# Fitting a nanobody to a helical face of a bacterial toxin

How does a binder grip a surface where oily and charged side chains lie side by side? Covering hydrocarbon is generally favorable, but a covered charge needs a partner to replace the water it loses. That is the problem posed by this largely helical site on a Nostocales protein, the cytotoxic translational repressor of a toxin-antitoxin stability system.

Target: MSERYTLRIAKTAEKDLLDLRPKQYKQVVSKILSLQGHPRPQDYAALKGYQGGYRIDQGEYRILYTIDDDNKLVDVFRVGKRNDDEVYKNL

Starting nanobody: QVQLQESGGGLVQPGGSLRLSCAASGLTSSIFVMSWYRQAPGKERELVATTGPGGGYTQYADSVKGRFTISRDNAKNTVSLQMNSLKPEDTAVYYCNLFGLEGRTPGDYWGQGTQVTVSS

Backbone model:
């Protein structure tokens, strides 16, 4: 596939991942890794009020990331529960 | 390159104890779920115990609850399984597994396994 993107995990997202239980961690990490081959999956959406930011969901978790098509880069910067305002702090 | 080495297996009588250890080398990240699986001959590999990436959560198969304890030492990149009150049904090859992100690539690492035999 000629559209493979480089994945980067920001320190903020790394910290978010530490709080996940094993099953949710495996599911969330697998979803994050899928962005390398498909940075705009069917469930993606632009973040309201955040230029260049996107979201996808895995179960009750939301993954926030950016896409840089010129450099083929996906940068995941937050992971949190979909209904928790904490995932959007410091954006 | 990440490599996992299990140790601590052996032959023990029912009611006895063993402590398994898994040493990881070559890790560049500490964000891994660490788990123990086991596989008896002719059966599918099954999860025995797992601990979350931060070390805060543990989960056990129902068949080992109260008898087995998983622990991790992030400074030594080691995960251990203390197995008490062993039963013949615990006989299996035990595998260490680390799952997570190693840099920007998926990491799903398995050891070679260590044999545990519980027999009188």

All structures and outcomes here are computed predictions, and none has been checked by experiment. Residues are numbered sequentially along each chain, without an antibody numbering scheme. Substitutions are always in the binder, and each mutant is made from and compared with the running best, initially the starting nanobody.

## Pro53 to Thr and Pro106 to His

What happens when prolines in the binding loops CDR2 and CDR3 become polar residues?

Result: The mutant is less likely to bind, by the model. Pro53 rests against the target's Leu18 and Tyr25, and Pro106 against its Leu33. With both replaced, the model cannot place the binder reliably, so neither substitution can be singled out.

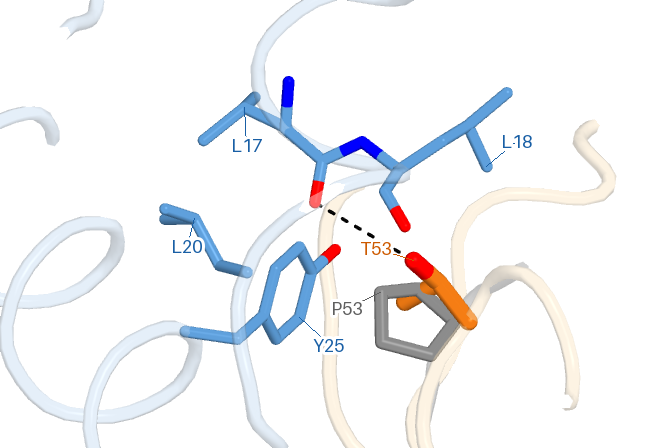
Pro53 to Thr near the target's Leu18 and Tyr25, with the old side chain gray, the new one orange and target residues blue. Dashes in these pictures mark polar contacts in a single prediction; the description keeps to bonds found in a majority of the models.

## Phe99 to Trp

How does a larger aromatic ring fare in CDR3?

Result: It is expected to enhance affinity, and the mutant becomes the running best. Both rings lie against the target's Tyr25, Lys26 and Val29. The broader indole probably covers this patch, including the lysine's hydrocarbon stem, more fully.

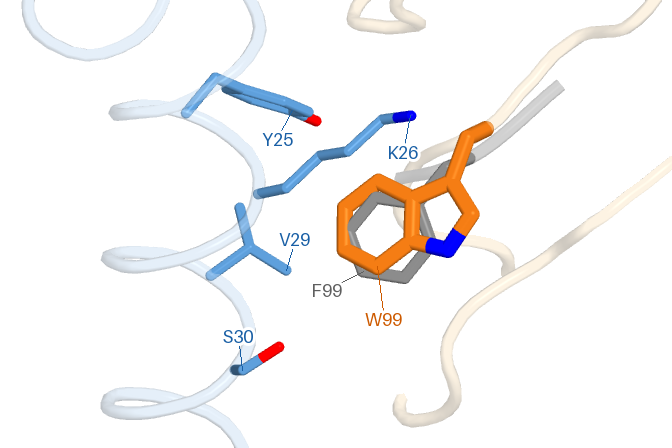
Phe99 to Trp beside the target's Tyr25, Lys26 and Val29.

## Gly56 to Arg and Arg104 to Gly

What if CDR2 gains an arginine while CDR3 loses one?

Result: The model rates binding more likely, and both substitutions join the running best. Gly56 has no stable contact, whereas Arg56 forms a salt bridge with the target's Asp19. Arg104 lies against the target's Thr6 and Leu7, with a backbone hydrogen bond to Gln36, while Gly104 only grazes that region. The new charge pair is a plausible benefit, but this mutant cannot divide the credit.

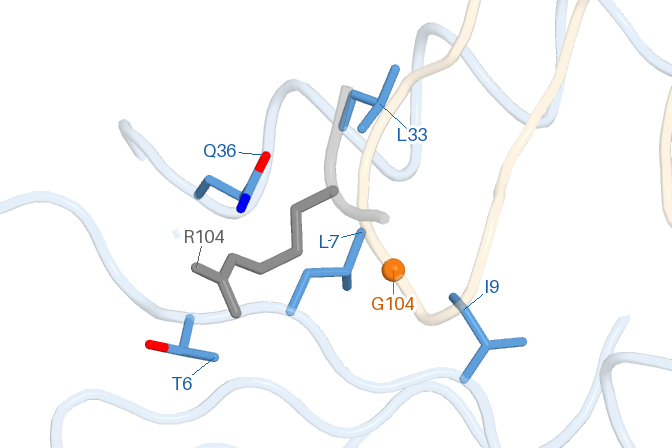
Arg104 to Gly near the target's Thr6, Leu7 and Gln36.

## Phe32 to Ala

What does removing a ring from CDR1 do?

Result: Affinity is expected to fall. Either residue merely brushes the target's Tyr25, and the binder's Ile31 actually gains packing there. The contacts do not explain the loss; the ring may support the loop itself.

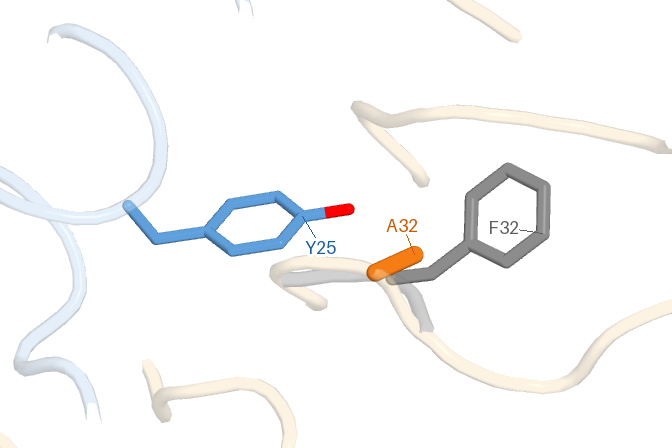
Phe32 to Ala near the target's Tyr25.

## Arg56 to Gly and Tyr57 to Thr

What follows from shortening neighboring side chains in CDR2?

Result: Binding becomes far less likely, by the model. The salt bridge to the target's Asp19 disappears. Tyr57 covers the target's Leu20 and Arg21, but Thr57 reaches only Arg21. Either loss could contribute.

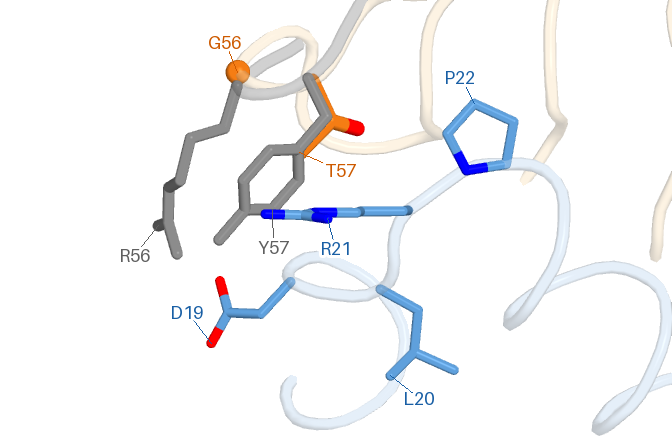
Tyr57 to Thr and Arg56 to Gly beside the target's Asp19, Leu20 and Arg21.

## Ile31 to Pro and Arg56 to Gly

How does a proline in CDR1 combine with glycine at position 56?

Result: The pair is expected to reduce affinity sharply. Pro31 keeps the isoleucine's contact with the target's Leu18 and its backbone hydrogen bond to Tyr25, but loses its packing on Glu14. The Asp19 salt bridge goes too, so the proline's own effect is unknown.

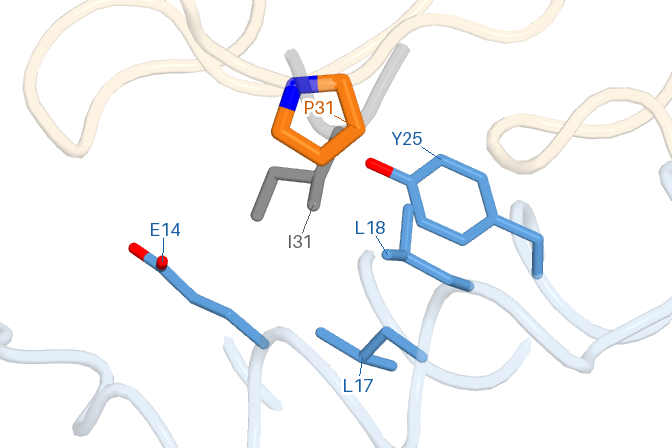
Ile31 to Pro near the target's Glu14, Leu18 and Tyr25.

## Pro106 to Ile

What happens when this CDR3 proline becomes a branched hydrocarbon?

Result: Predicted affinity rises, and Ile106 enters the running best. Both residues touch the target's Leu33. Elsewhere, the binder's Gly104 gains a backbone hydrogen bond to the target's Gln36, and Ile31 gains packing on Tyr25. Isoleucine may let the loop settle better while preserving a nonpolar contact.

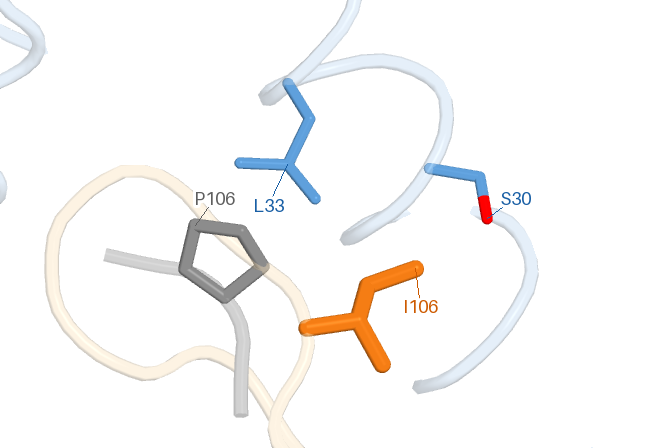
Pro106 to Ile beside the target's Ser30 and Leu33.

## Tyr57 to Trp

What does a larger ring do in CDR2?

Result: Expected affinity is about the same, so Tyr57 stays. Tryptophan keeps the contact with the target's Arg21 and trades packing on Leu20 for a hydrogen bond to the Asp19 backbone, apparently an even exchange.

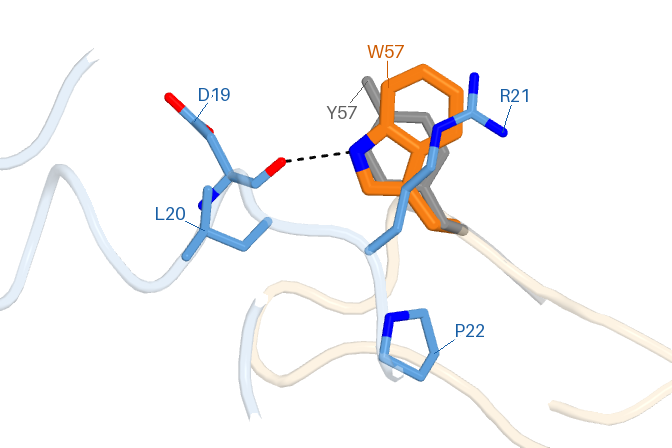
Tyr57 to Trp beside the target's Asp19, Leu20 and Arg21.

## Gly54 to Phe

How does the design respond to a ring in place of this CDR2 glycine?

Result: The model finds binding much less likely. Gly54 makes a backbone-to-backbone hydrogen bond with the target's Leu18. The mutant adopts a different pose, with Phe54 against the target's Ile9, Glu14 and Leu33 and its backbone bonded to Glu14. The original close approach probably leaves no room for a ring.

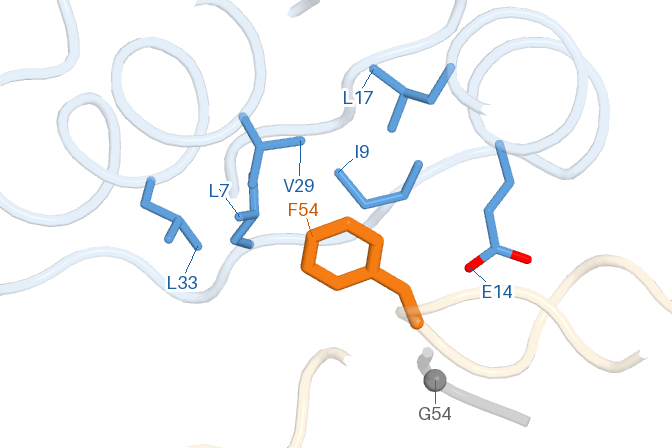
Gly54 to Phe near the target's Ile9, Glu14 and Leu33, with the old binder laid onto the new pose.

## Tyr57 to Phe

What is the effect of deleting the tyrosine's hydroxyl?

Result: Binding is about as likely as before, by the model, and Tyr57 remains. Phenylalanine still covers the target's Leu20 and Arg21 and also touches Asp19, so the hydroxyl seems dispensable.

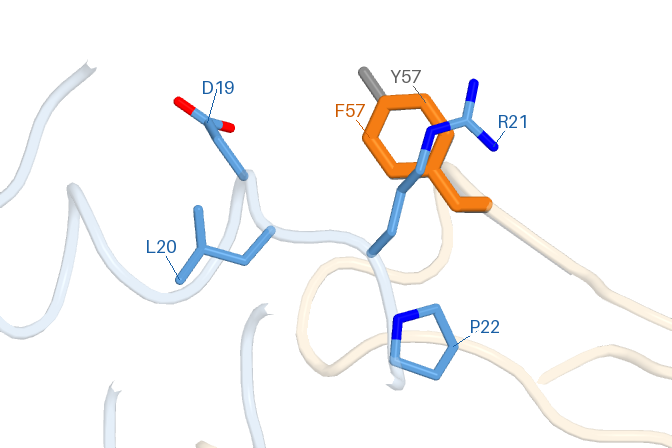
Tyr57 to Phe beside the target's Asp19, Leu20 and Arg21.

## Pro53 to Ala and Arg56 to Gly

How does CDR2 fare with alanine and glycine at these positions?

Result: Lower affinity is expected. Ala53 keeps the proline's contacts with the target's Leu18 and Tyr25, but the Asp19 salt bridge is lost, as is the packing of the binder's Ile31 on Glu14 and Tyr25. Every mutant that removes Arg56 fares worse, which suggests it matters, although it is never changed alone.

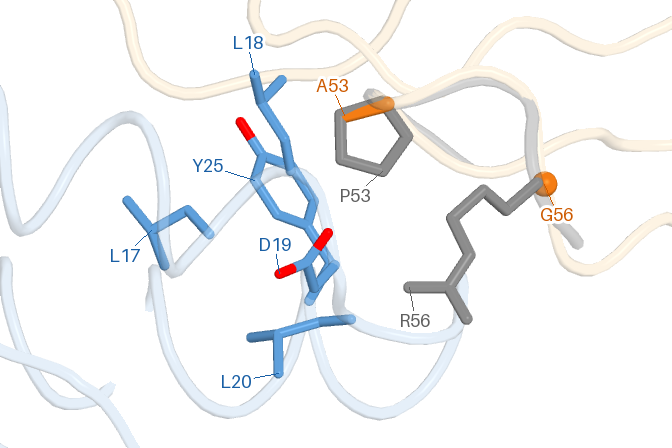
Pro53 to Ala and Arg56 to Gly near the target's Leu18, Asp19 and Tyr25.

## Phe32 to Ile and Gly104 to Pro

What comes of pairing isoleucine in CDR1 with proline in CDR3?

Result: The modelled likelihood of binding drops. Position 32 still just skims the target's Tyr25, and position 104 retains its backbone hydrogen bond to Gln36. The contacts offer no explanation, though altered loop shape might.

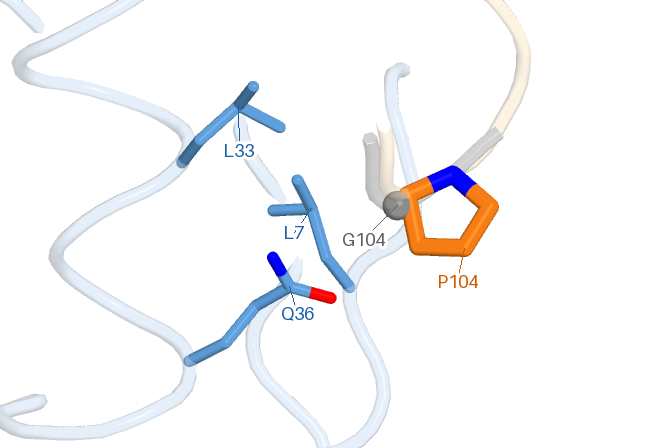
Gly104 to Pro near the target's Leu7, Leu33 and Gln36.

## Thr51 to Val and Pro53 to Trp

What if CDR2 swaps a hydroxyl for a methyl and takes on an indole?

Result: A large reduction in affinity is expected. Position 51 hardly meets the target's Pro22 in either form. Trp53 keeps the proline's contact with the target's Leu18 but loses Tyr25, and the binder's Gly54 loses its backbone bond to Leu18. Crowding by the indole is a likely cause, though not an isolated one.

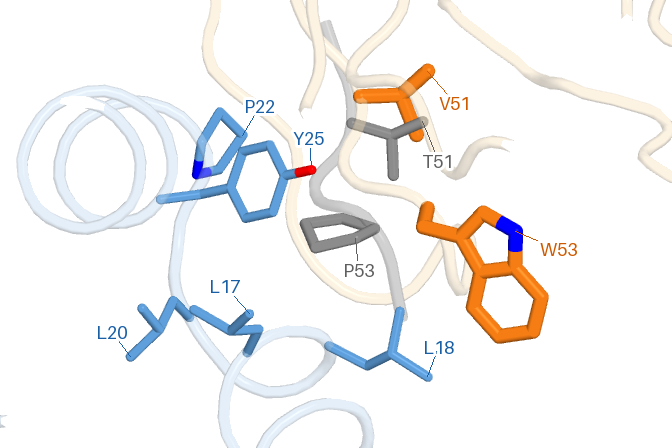
Pro53 to Trp and Thr51 to Val near the target's Leu18, Pro22 and Tyr25.

## Trp99 to Asp

How does a negative charge compare with the CDR3 indole?

Result: This mutant is far less likely to bind, by the model. Asp99 forms a salt bridge with the target's Lys26 but gives up Tyr25 and Val29, and the binder's Ile31 also stops packing on Tyr25. The charge pair apparently cannot repay the lost nonpolar surface.

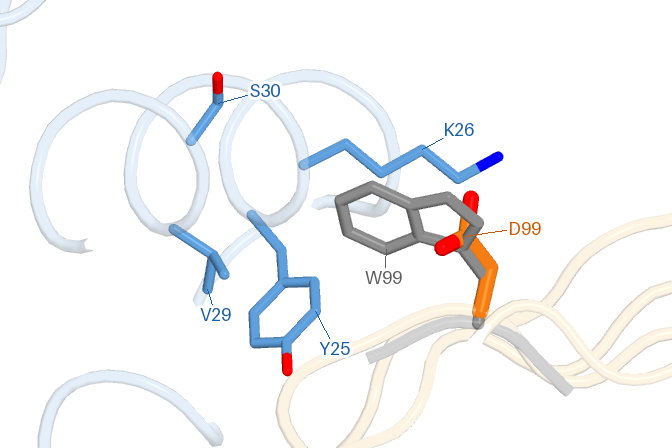
Trp99 to Asp beside the target's Tyr25, Lys26 and Val29.

## Trp99 to Phe

What does the original ring do in the current design?

Result: It is expected to reduce affinity. Phe99 now packs only against the target's Lys26, losing Tyr25 and Val29, although the binder's Ile106 picks up Val29. This supports the idea that the patch suits a broader ring.

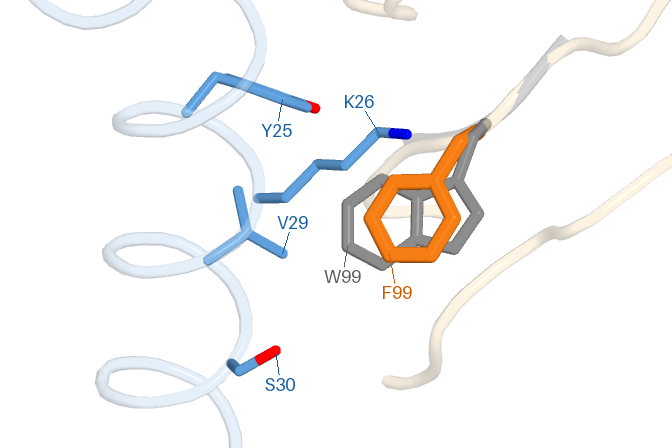
Trp99 to Phe beside the target's Tyr25, Lys26 and Val29.

## Tyr57 to Ser and Trp99 to Phe

What happens when serine in CDR2 accompanies that phenylalanine?

Result: Predicted affinity falls steeply. Phe99 again holds only the target's Lys26, and Ser57 keeps Arg21 but loses Leu20. The drop exceeds that for Phe99 alone, suggesting that serine adds a cost in this background.

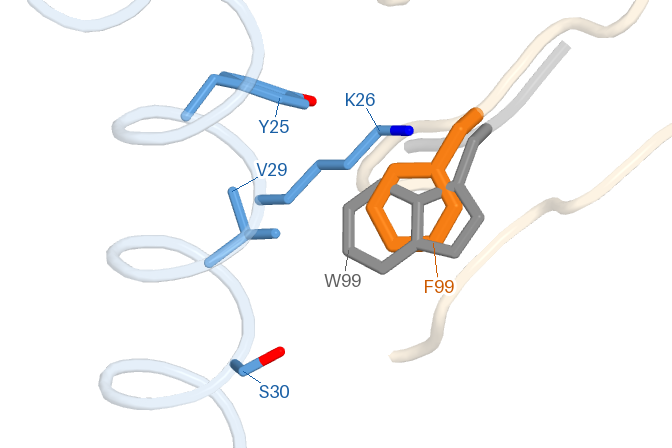
Trp99 to Phe, as part of the paired change, near the target's Tyr25, Lys26 and Val29.

## Tyr57 to Asp

How does a short acidic side chain fare at position 57?

Result: The model sees little difference, and Tyr57 is kept. Asp57 loses the target's Leu20 and rests against Arg21, so a ring is not essential here. Attraction to the arginine might compensate, although no salt bridge appears.

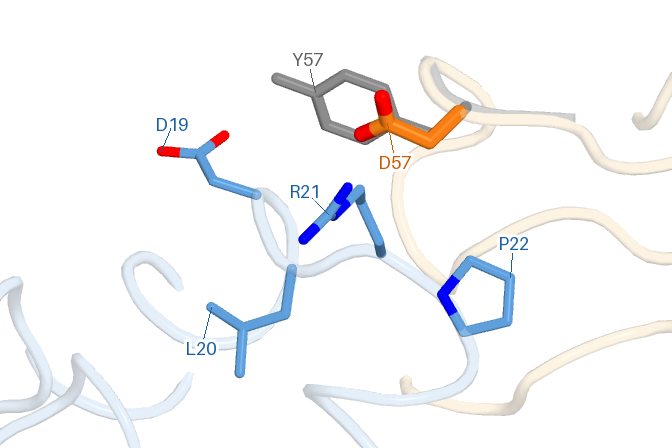
Tyr57 to Asp beside the target's Leu20 and Arg21.

## What this target wants from a binder

The best design overall carries Gly56 to Arg, Phe99 to Trp, Arg104 to Gly and Pro106 to Ile. By the model, it is far more likely to bind than the starting nanobody, and its interface is predicted with confidence.

Final nanobody: QVQLQESGGGLVQPGGSLRLSCAASGLTSSIFVMSWYRQAPGKERELVATTGPGGRYTQYADSVKGRFTISRDNAKNTVSLQMNSLKPEDTAVYYCNLWGLEGGTIGDYWGQGTQVTVSS

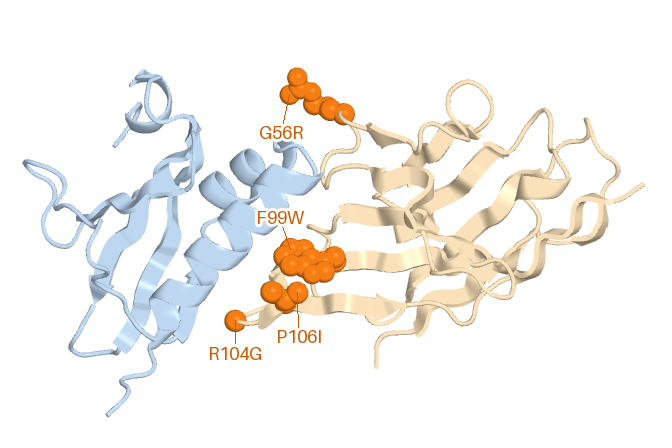
The final complex, with the target pale blue, the binder pale orange and side chains that differ from the start as orange spheres.

The predictions favor broad nonpolar coverage of the target's Tyr25, Lys26, Val29 and Leu33. Tryptophan is the best residue tried at binder position 99, and isoleucine suits 106. The binder's Ile31, Val33 and Leu101 complete this surface, though none is varied alone.

In CDR2, the predictions favor a compact Pro53 and Gly54 against the target's Leu18, and Arg56 paired with Asp19, with the caveat that positions 53 and 56 change only alongside others. Position 57 is more permissive, accepting Tyr, Phe, Trp or Asp, although mutants containing Ser or Thr there do poorly.

The model argues against bulk at 53 or 54, shrinking Phe32 despite its slight contact, and trading Trp99 for a smaller ring or an acid, even one that pairs with the target's Lys26.